# Tuning a nanobody against a YdhG-like protein

The target is a YdhG-like domain-containing protein, possibly just one domain of it. The site spans several β-strands and neighboring loops, with a mix of aromatic and charged residues.

Target sequence: MATEPGDADVEAYVAAVEHPVRRRDAQRLLDLMGRISDERPRMWGSSIVGFGQYHYRYPSGREGDGPTASFSPRKAAITVYLPDGVGPHADELARLGAHTTGKGCLYLKDLDAVDLRVLEGIVRSSYETVTDGVFGSRAEG

Starting nanobody: QVQLVESGGGLVQAGGSLRLSCAASGFTSSVDDAYWYRQAPGKEREWVAAIFDEGGDTEYADSVKGRFTISRDNAKNTVYLQMNSLKPEDTAVYYCYVVNGLFYWGQGTQVTVSA

Structure prediction before any mutation:
Amino acid sequence: MATEPGDADVEAYVAAVEHPVRRRDAQRLLDLMGRISDERPRMWGSSIVGFGQYHYRYPSGREGDGPTASFSPRKAAITVYLPDGVGPHADELARLGAHTTGKGCLYLKDLDAVDLRVLEGIVRSSYETVTDGVFGSRAEG
Amino acid sequence: QVQLVESGGGLVQAGGSLRLSCAASGFTSSVDDAYWYRQAPGKEREWVAAIFDEGGDTEYADSVKGRFTISRDNAKNTVYLQMNSLKPEDTAVYYCYVVNGLFYWGQGTQVTVSA
């Protein structure tokens, strides 16, 4: 694989997150995504903590991989990545509590301001869609 | 069809500047988060810079802070890396890496910095 997660110690990375709310919430997301995926967490670049791996192939024949579930603790918010997009989760997002979204990113400033059971449901649904649905097998024959 | 195409690489003397572009096409919307990575011969691919959709925050590897600037133009769905004060150590293939639901890699563009 030309592009893959690194060997960096995820737990050391999370423990070093400076913002205390981000650090607390990153630890919560480690546990949550670990339970959903039953995968060991891995660093994708310097700041994305990922669980599992999906494969994609461009029509040109170029290929790449991404984490099936992942988050990134940032200064302003913690990002939860939803590879199946935010659209499929609209009803659950309406019940989640305080958040904002991009197209496939969920931004959370404080997990104490959201319903963690709803969040777990969103992430689990996304993980299963990516694992079983459109993203199942590797693209190469 | 989704494509990421990097451009703007080339040969430059130490102390010089280059601006890399990453044009994202085939997406129905602007990309969320975007990153630049680089890979020197015989080394692992390393992260260089990030720009996040929410708030427009940026982050940089220590080796490039103060010299490189990541930016984006959402109307053109394009991510940029302005590289100033280039050093021979910056020689690498530079890759765009973006999030739009899925994570996508570009094809890479070569940057060579001569002494």

Numbering is sequential along each chain, with no antibody scheme. All structures and binding outcomes here are computed, and none is measured. Each variant is compared with its parent, the best design so far.

## 1. N100D/L102F

In CDR3, Asn100 grazes target Lys103, and Leu102 rests against target Tyr54 and Phe135. The variant comes out ahead in the prediction and becomes the parent.

The pose shifts. Asp100 forms a salt bridge with target Arg138 and a backbone hydrogen bond with Gly104, while Phe102 adds target Tyr56, Pro83, Arg138 and Ala139 to its contacts. Charge pairing and fuller packing could both contribute.

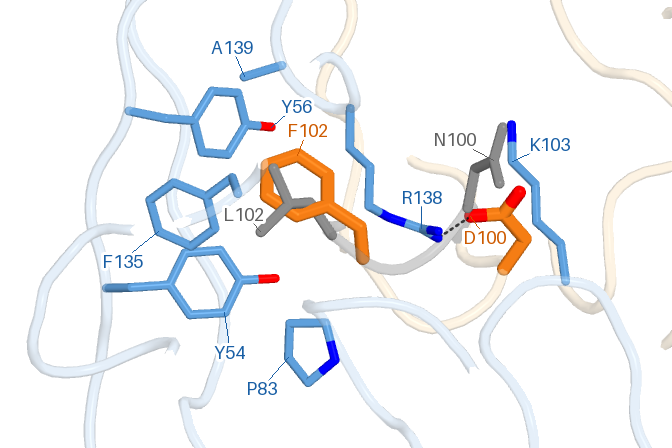
N100D/L102F near target Tyr54, Tyr56, Phe135 and Arg138, with old side chains gray, new ones orange and target residues blue. Each close-up shows one of several predicted models, with close polar atoms joined by dashes; the text counts only contacts that most of the models share.

## 2. F103L

Phe103 in CDR3 sits against target Trp44, Ile48, Gly66 and Pro67, and its backbone hydrogen-bonds to target Tyr54 and Tyr56. Leucine makes a far poorer predicted binder.

No reliable pose emerges. Being hydrophobic is apparently not enough here, and the ring probably fills space that leucine cannot.

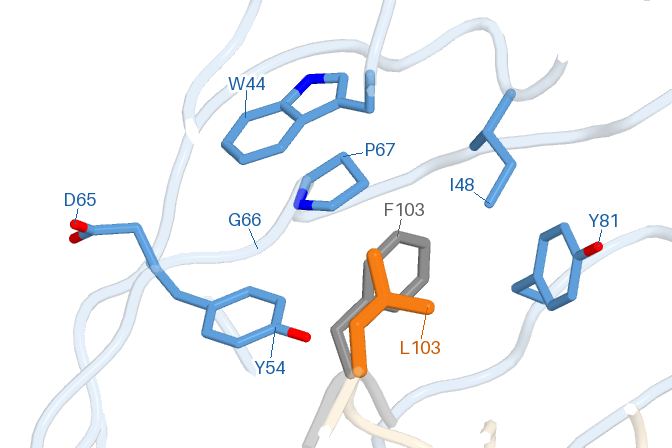
F103L beside target Trp44, Ile48, Gly66 and Pro67.

## 3. D100P/F102P

Asp100 bonds to target Gly104 and Arg138, and Phe102 occupies the patch around target Tyr54 and Phe135. The prolines are predicted to diminish binding sharply.

The variant cannot be placed with confidence. Proline lacks a backbone NH and restricts loop shape, which may compound the loss of the charge and the ring.

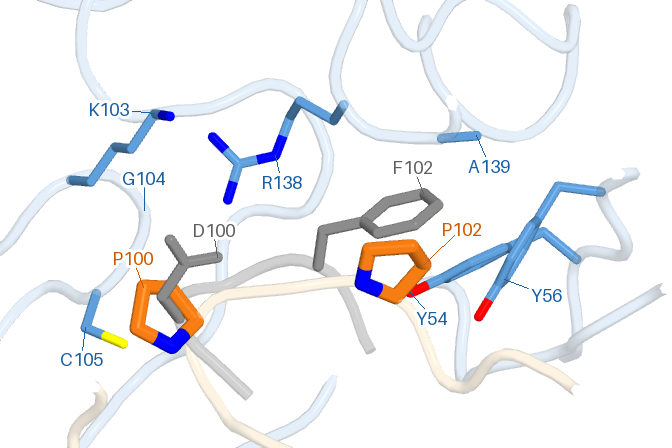
D100P/F102P laid onto the parent's pose, near target Tyr54, Tyr56, Gly104 and Arg138.

## 4. F102Y/Y104K

Phe102 lies in its largely aromatic patch, and nearby Tyr104 leans on target Arg138. This pair falls far behind in the prediction.

With no dependable pose, the cause is uncertain. The added hydroxyl may not fit, or the lysine may repel target Arg138.

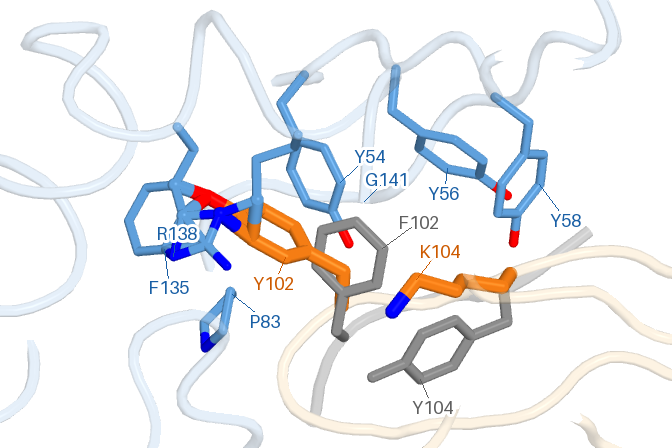
F102Y/Y104K near target Tyr54, Tyr56, Phe135 and Arg138.

## 5. D33S/D57S/F102L

Asp33 in CDR1 pairs with target Arg74 and hydrogen-bonds to Tyr81. Asp57 in CDR2 brushes target Lys75, and Phe102 fills its patch. The result is a poorer predicted binder.

Ser33 keeps only faint contact and Ser57 nothing steady, though the nanobody's Asp32 picks up target Arg74 and Tyr81. Leu102 retains just target Tyr54 and Pro83, and Asp100 loses its bonds. The weakened CDR3 grip may explain the drop.

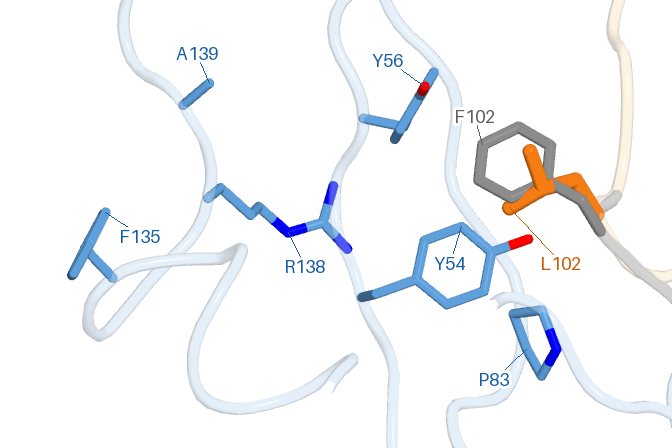
F102L beside target Tyr54, Tyr56, Pro83 and Phe135.

## 6. G101M/F103W

In CDR3, Gly101 lies close to target Tyr81, Pro83 and Gly104, among others, while Phe103 contacts target Trp44 and Ile48. The mutations are predicted to diminish binding greatly.

No convincing pose remains. Both add bulk in close quarters, so crowding at either position is plausible.

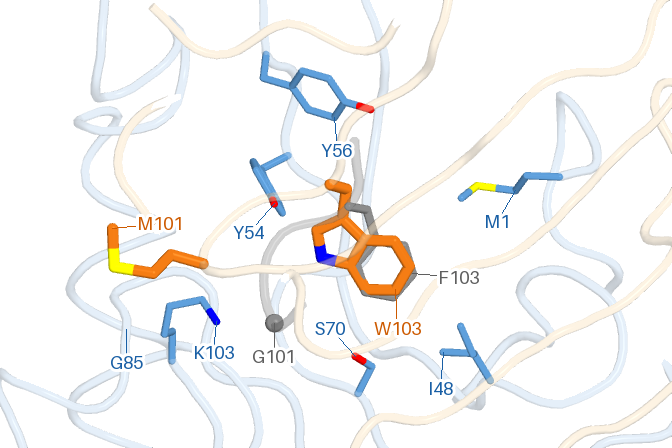
G101M/F103W with target Ile48, Tyr54, Tyr56 and Lys103.

## 7. D33S

This mutation alone removes Asp33's salt bridge to target Arg74 and its hydrogen bond to Tyr81. It is predicted to boost binding and is carried forward.

Ser33 only skims target Arg74, but neighboring Asp32 takes over both interactions and also nestles against the Tyr81 ring. One well-placed carboxylate seems to serve better than two adjacent ones. This also points to D57S or F102L as the problem in variant 5.

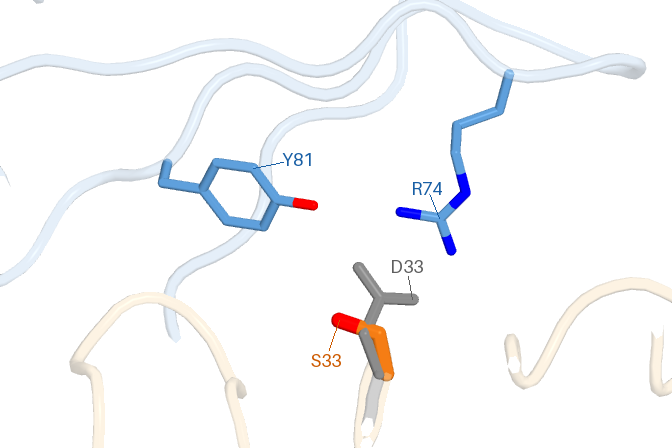
D33S beside target Arg74 and Tyr81.

## 8. S30D/F52A/Y97L

Ser30 in CDR1 has no lasting target contact, Phe52 in CDR2 rests on target Arg74, and Tyr97 in CDR3 grazes target Trp44. The trio gives a better predicted binder and is kept.

Asp30 and Leu97 make no steady contact, Ala52 hardly reaches target Arg74, and Asp100 loses its backbone bond to target Gly104. The contacts do not explain the gain.

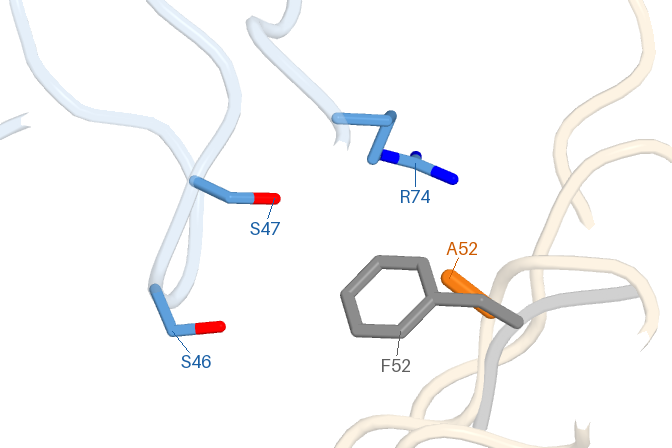
F52A near target Ser46, Ser47 and Arg74.

## 9. S33D/F102R

Ser33 lightly touches target Arg74 and Tyr81, and Phe102 sits in its usual patch. In the prediction, this variant comes out far behind.

The pose shifts, Asp33 reclaims target Arg74, and Asp32 loses both that residue and Tyr81. Arg102 keeps only target Pro83 and Phe135. Undoing D33S probably hurts, as might a positive charge near target Arg138.

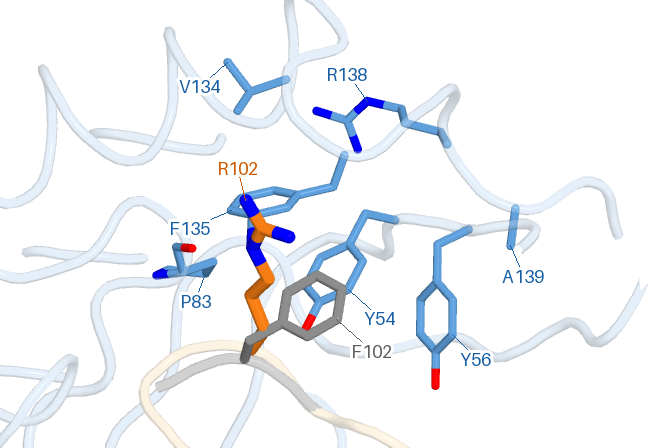
F102R near target Pro83, Phe135 and Arg138.

## 10. T28D/F102L

Thr28 in CDR1 just reaches target Lys103, while Phe102 contacts the Tyr54 patch. Together the mutations are predicted to diminish binding.

Asp28 gains a salt bridge to target Lys103, and Leu102 keeps phenylalanine's partners, but framework Trp105 loses a backbone hydrogen bond to target Tyr56. Leucine may fill the same space less snugly.

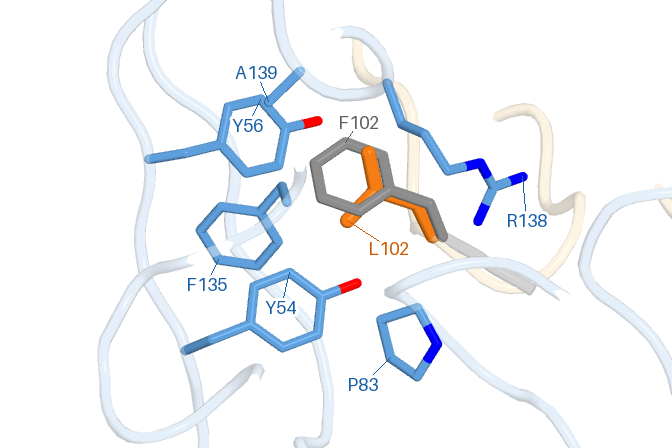
F102L among target Tyr54, Tyr56, Phe135 and Ala139.

## 11. T28D/V31I/G55D

Thr28 brushes target Lys103, while Val31 in CDR1 and Gly55 in CDR2 have no steady partners. The variant comes out ahead in the prediction and is the new parent.

Asp28 pairs with target Lys103, Asp55 lightly touches target Lys75, and Ile31 makes no lasting contact. Ser33 now hydrogen-bonds to target Arg74, and Asp100 regains its bond to target Gly104. Acids facing lysines plausibly help, though no mutation is isolated.

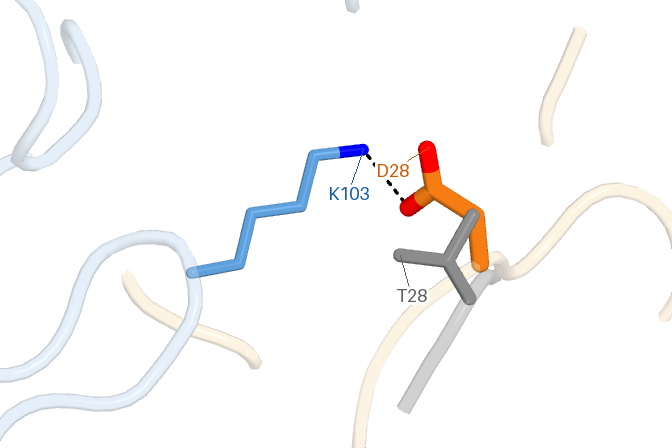
T28D beside target Lys103.

## 12. S29W/D32M

In CDR1, Ser29 lies against target Lys103, and Asp32 engages target Arg74, Tyr81 and Cys105. The outcome is a much poorer predicted binder.

Neither replacement holds a steady contact. Methionine cannot supply the salt bridge, and tryptophan may be too large for serine's spot.

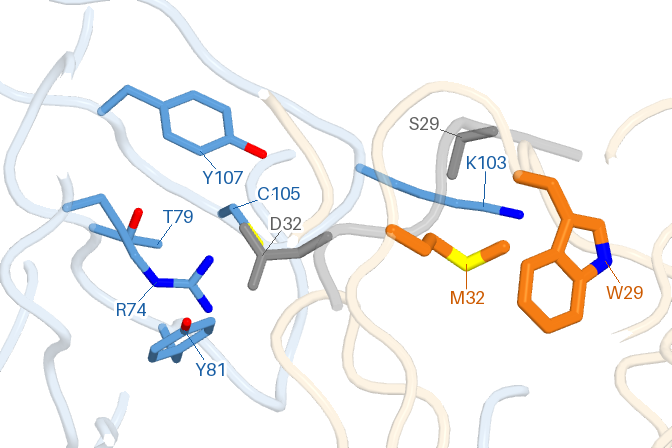
S29W/D32M near target Arg74, Tyr81, Lys103 and Cys105.

## 13. D28T/D55G/F102L

Asp28 pairs with target Lys103, Asp55 skims target Lys75, and Phe102 occupies the aromatic patch. Reverting all three puts the variant well behind in the prediction.

Thr28 manages a hydrogen bond to the lysine, Gly55 loses contact, and Leu102 still reaches the whole patch. Weaker charge pairing may add to the cost of losing the ring, since every variant carrying F102L trails its parent.

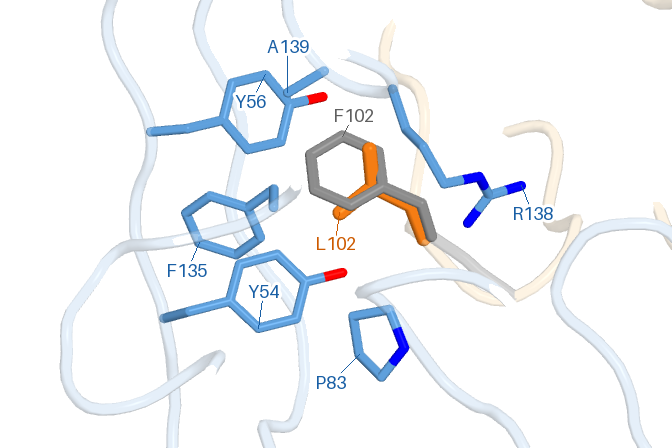
F102L with target Tyr54, Tyr56, Phe135 and Arg138.

## 14. D32F/D57Y

Asp32 bonds to target Arg74 and Tyr81, and in this parent Asp57 forms a salt bridge with target Lys75. The two aromatics are predicted to diminish binding severely.

Neither ring finds a stable partner, so the likely cost is two salt bridges lost with no packing in return.

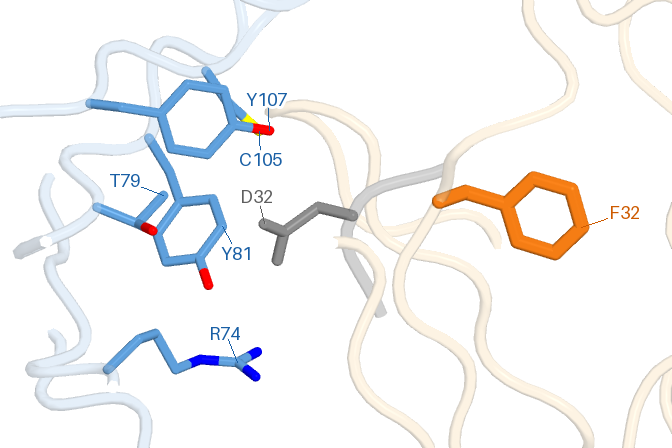
D32F near target Arg74, Tyr81 and Cys105.

## 15. D32G

This mutation removes the side chain that engages target Arg74, Tyr81 and Cys105. The variant is a poorer predicted binder.

Gly32 makes no steady contact, which supports a real role for the aspartate. The drop is smaller than in variants 12 and 14, where bulk at 32 or the accompanying mutations may add a penalty.

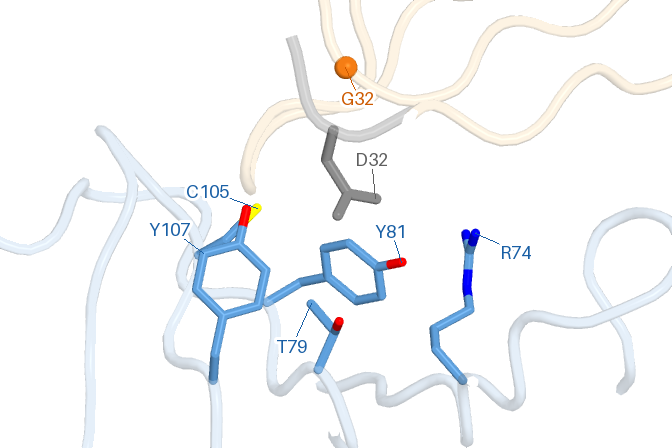
D32G beside target Arg74, Tyr81 and Cys105.

## 16. D55Q/D100Y

Asp55 grazes target Lys75, and Asp100 shares a backbone hydrogen bond with target Gly104. The prediction puts this variant far behind.

Gln55 has no steady partner, and Tyr100 rests on target Lys103 without that backbone bond. Removing two acids from a basic surface may hurt, and tyrosine could also displace the loop.

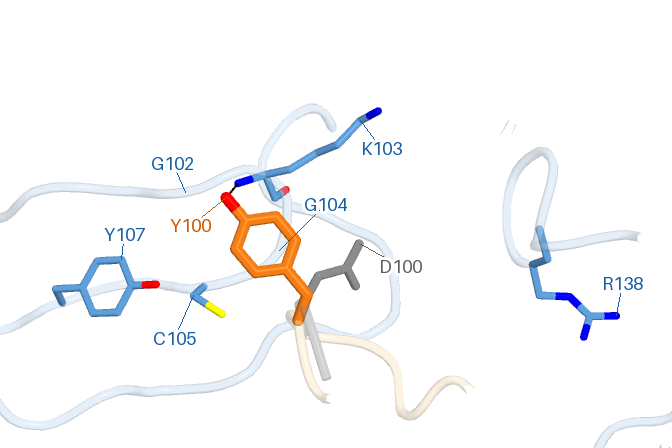
D100Y near target Lys103, Gly104 and Arg138.

## What the target wants

Variant 11 is the best overall, a far better predicted binder than the start, with a confidently modelled interface. It carries T28D/S30D/V31I/D33S/F52A/G55D/Y97L/N100D/L102F.

Final nanobody: QVQLVESGGGLVQAGGSLRLSCAASGFDSDIDSAYWYRQAPGKEREWVAAIADEDGDTEYADSVKGRFTISRDNAKNTVYLQMNSLKPEDTAVYYCLVVDGFFYWGQGTQVTVSA

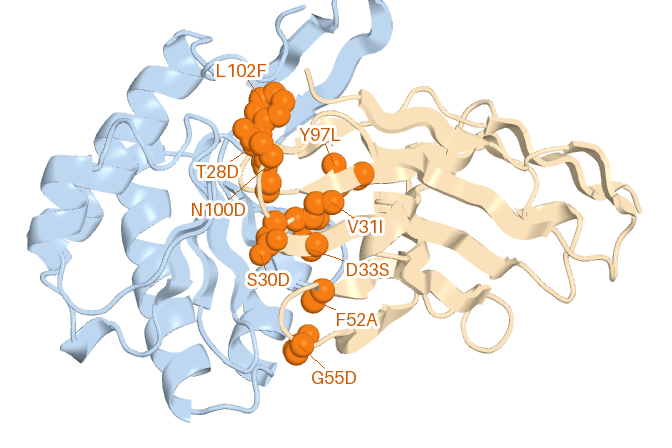
The final complex, with the target pale blue, the nanobody pale orange and side chains that differ from the start as orange spheres.

The predictions favor two phenylalanines in CDR3: Phe102 against target Tyr54, Tyr56 and Phe135, and Phe103 against target Trp44, Ile48 and Pro67. The evidence is cleanest at 103, where leucine is tested alone. Before them, Asp100 and a small Gly101 appear to suit the close approach to target Gly104. Framework Trp105, never mutated, adds hydrogen bonds to target Tyr56, Arg62 and Asp65.

They also favor well-placed acids, above all Asp32 facing target Arg74 and Tyr81, with serine beside it at 33. Asp28 and Asp57 pair with target Lys103 and Lys75, though their individual value is less certain.

The predictions argue against a second acid at 33, stripping the acid from 32, and leucine at 103. From combined mutations only, they also discourage replacing Phe102, adding prolines or positive charges to this part of CDR3, and putting bulky side chains at 29, 32, 57, 100 or 101.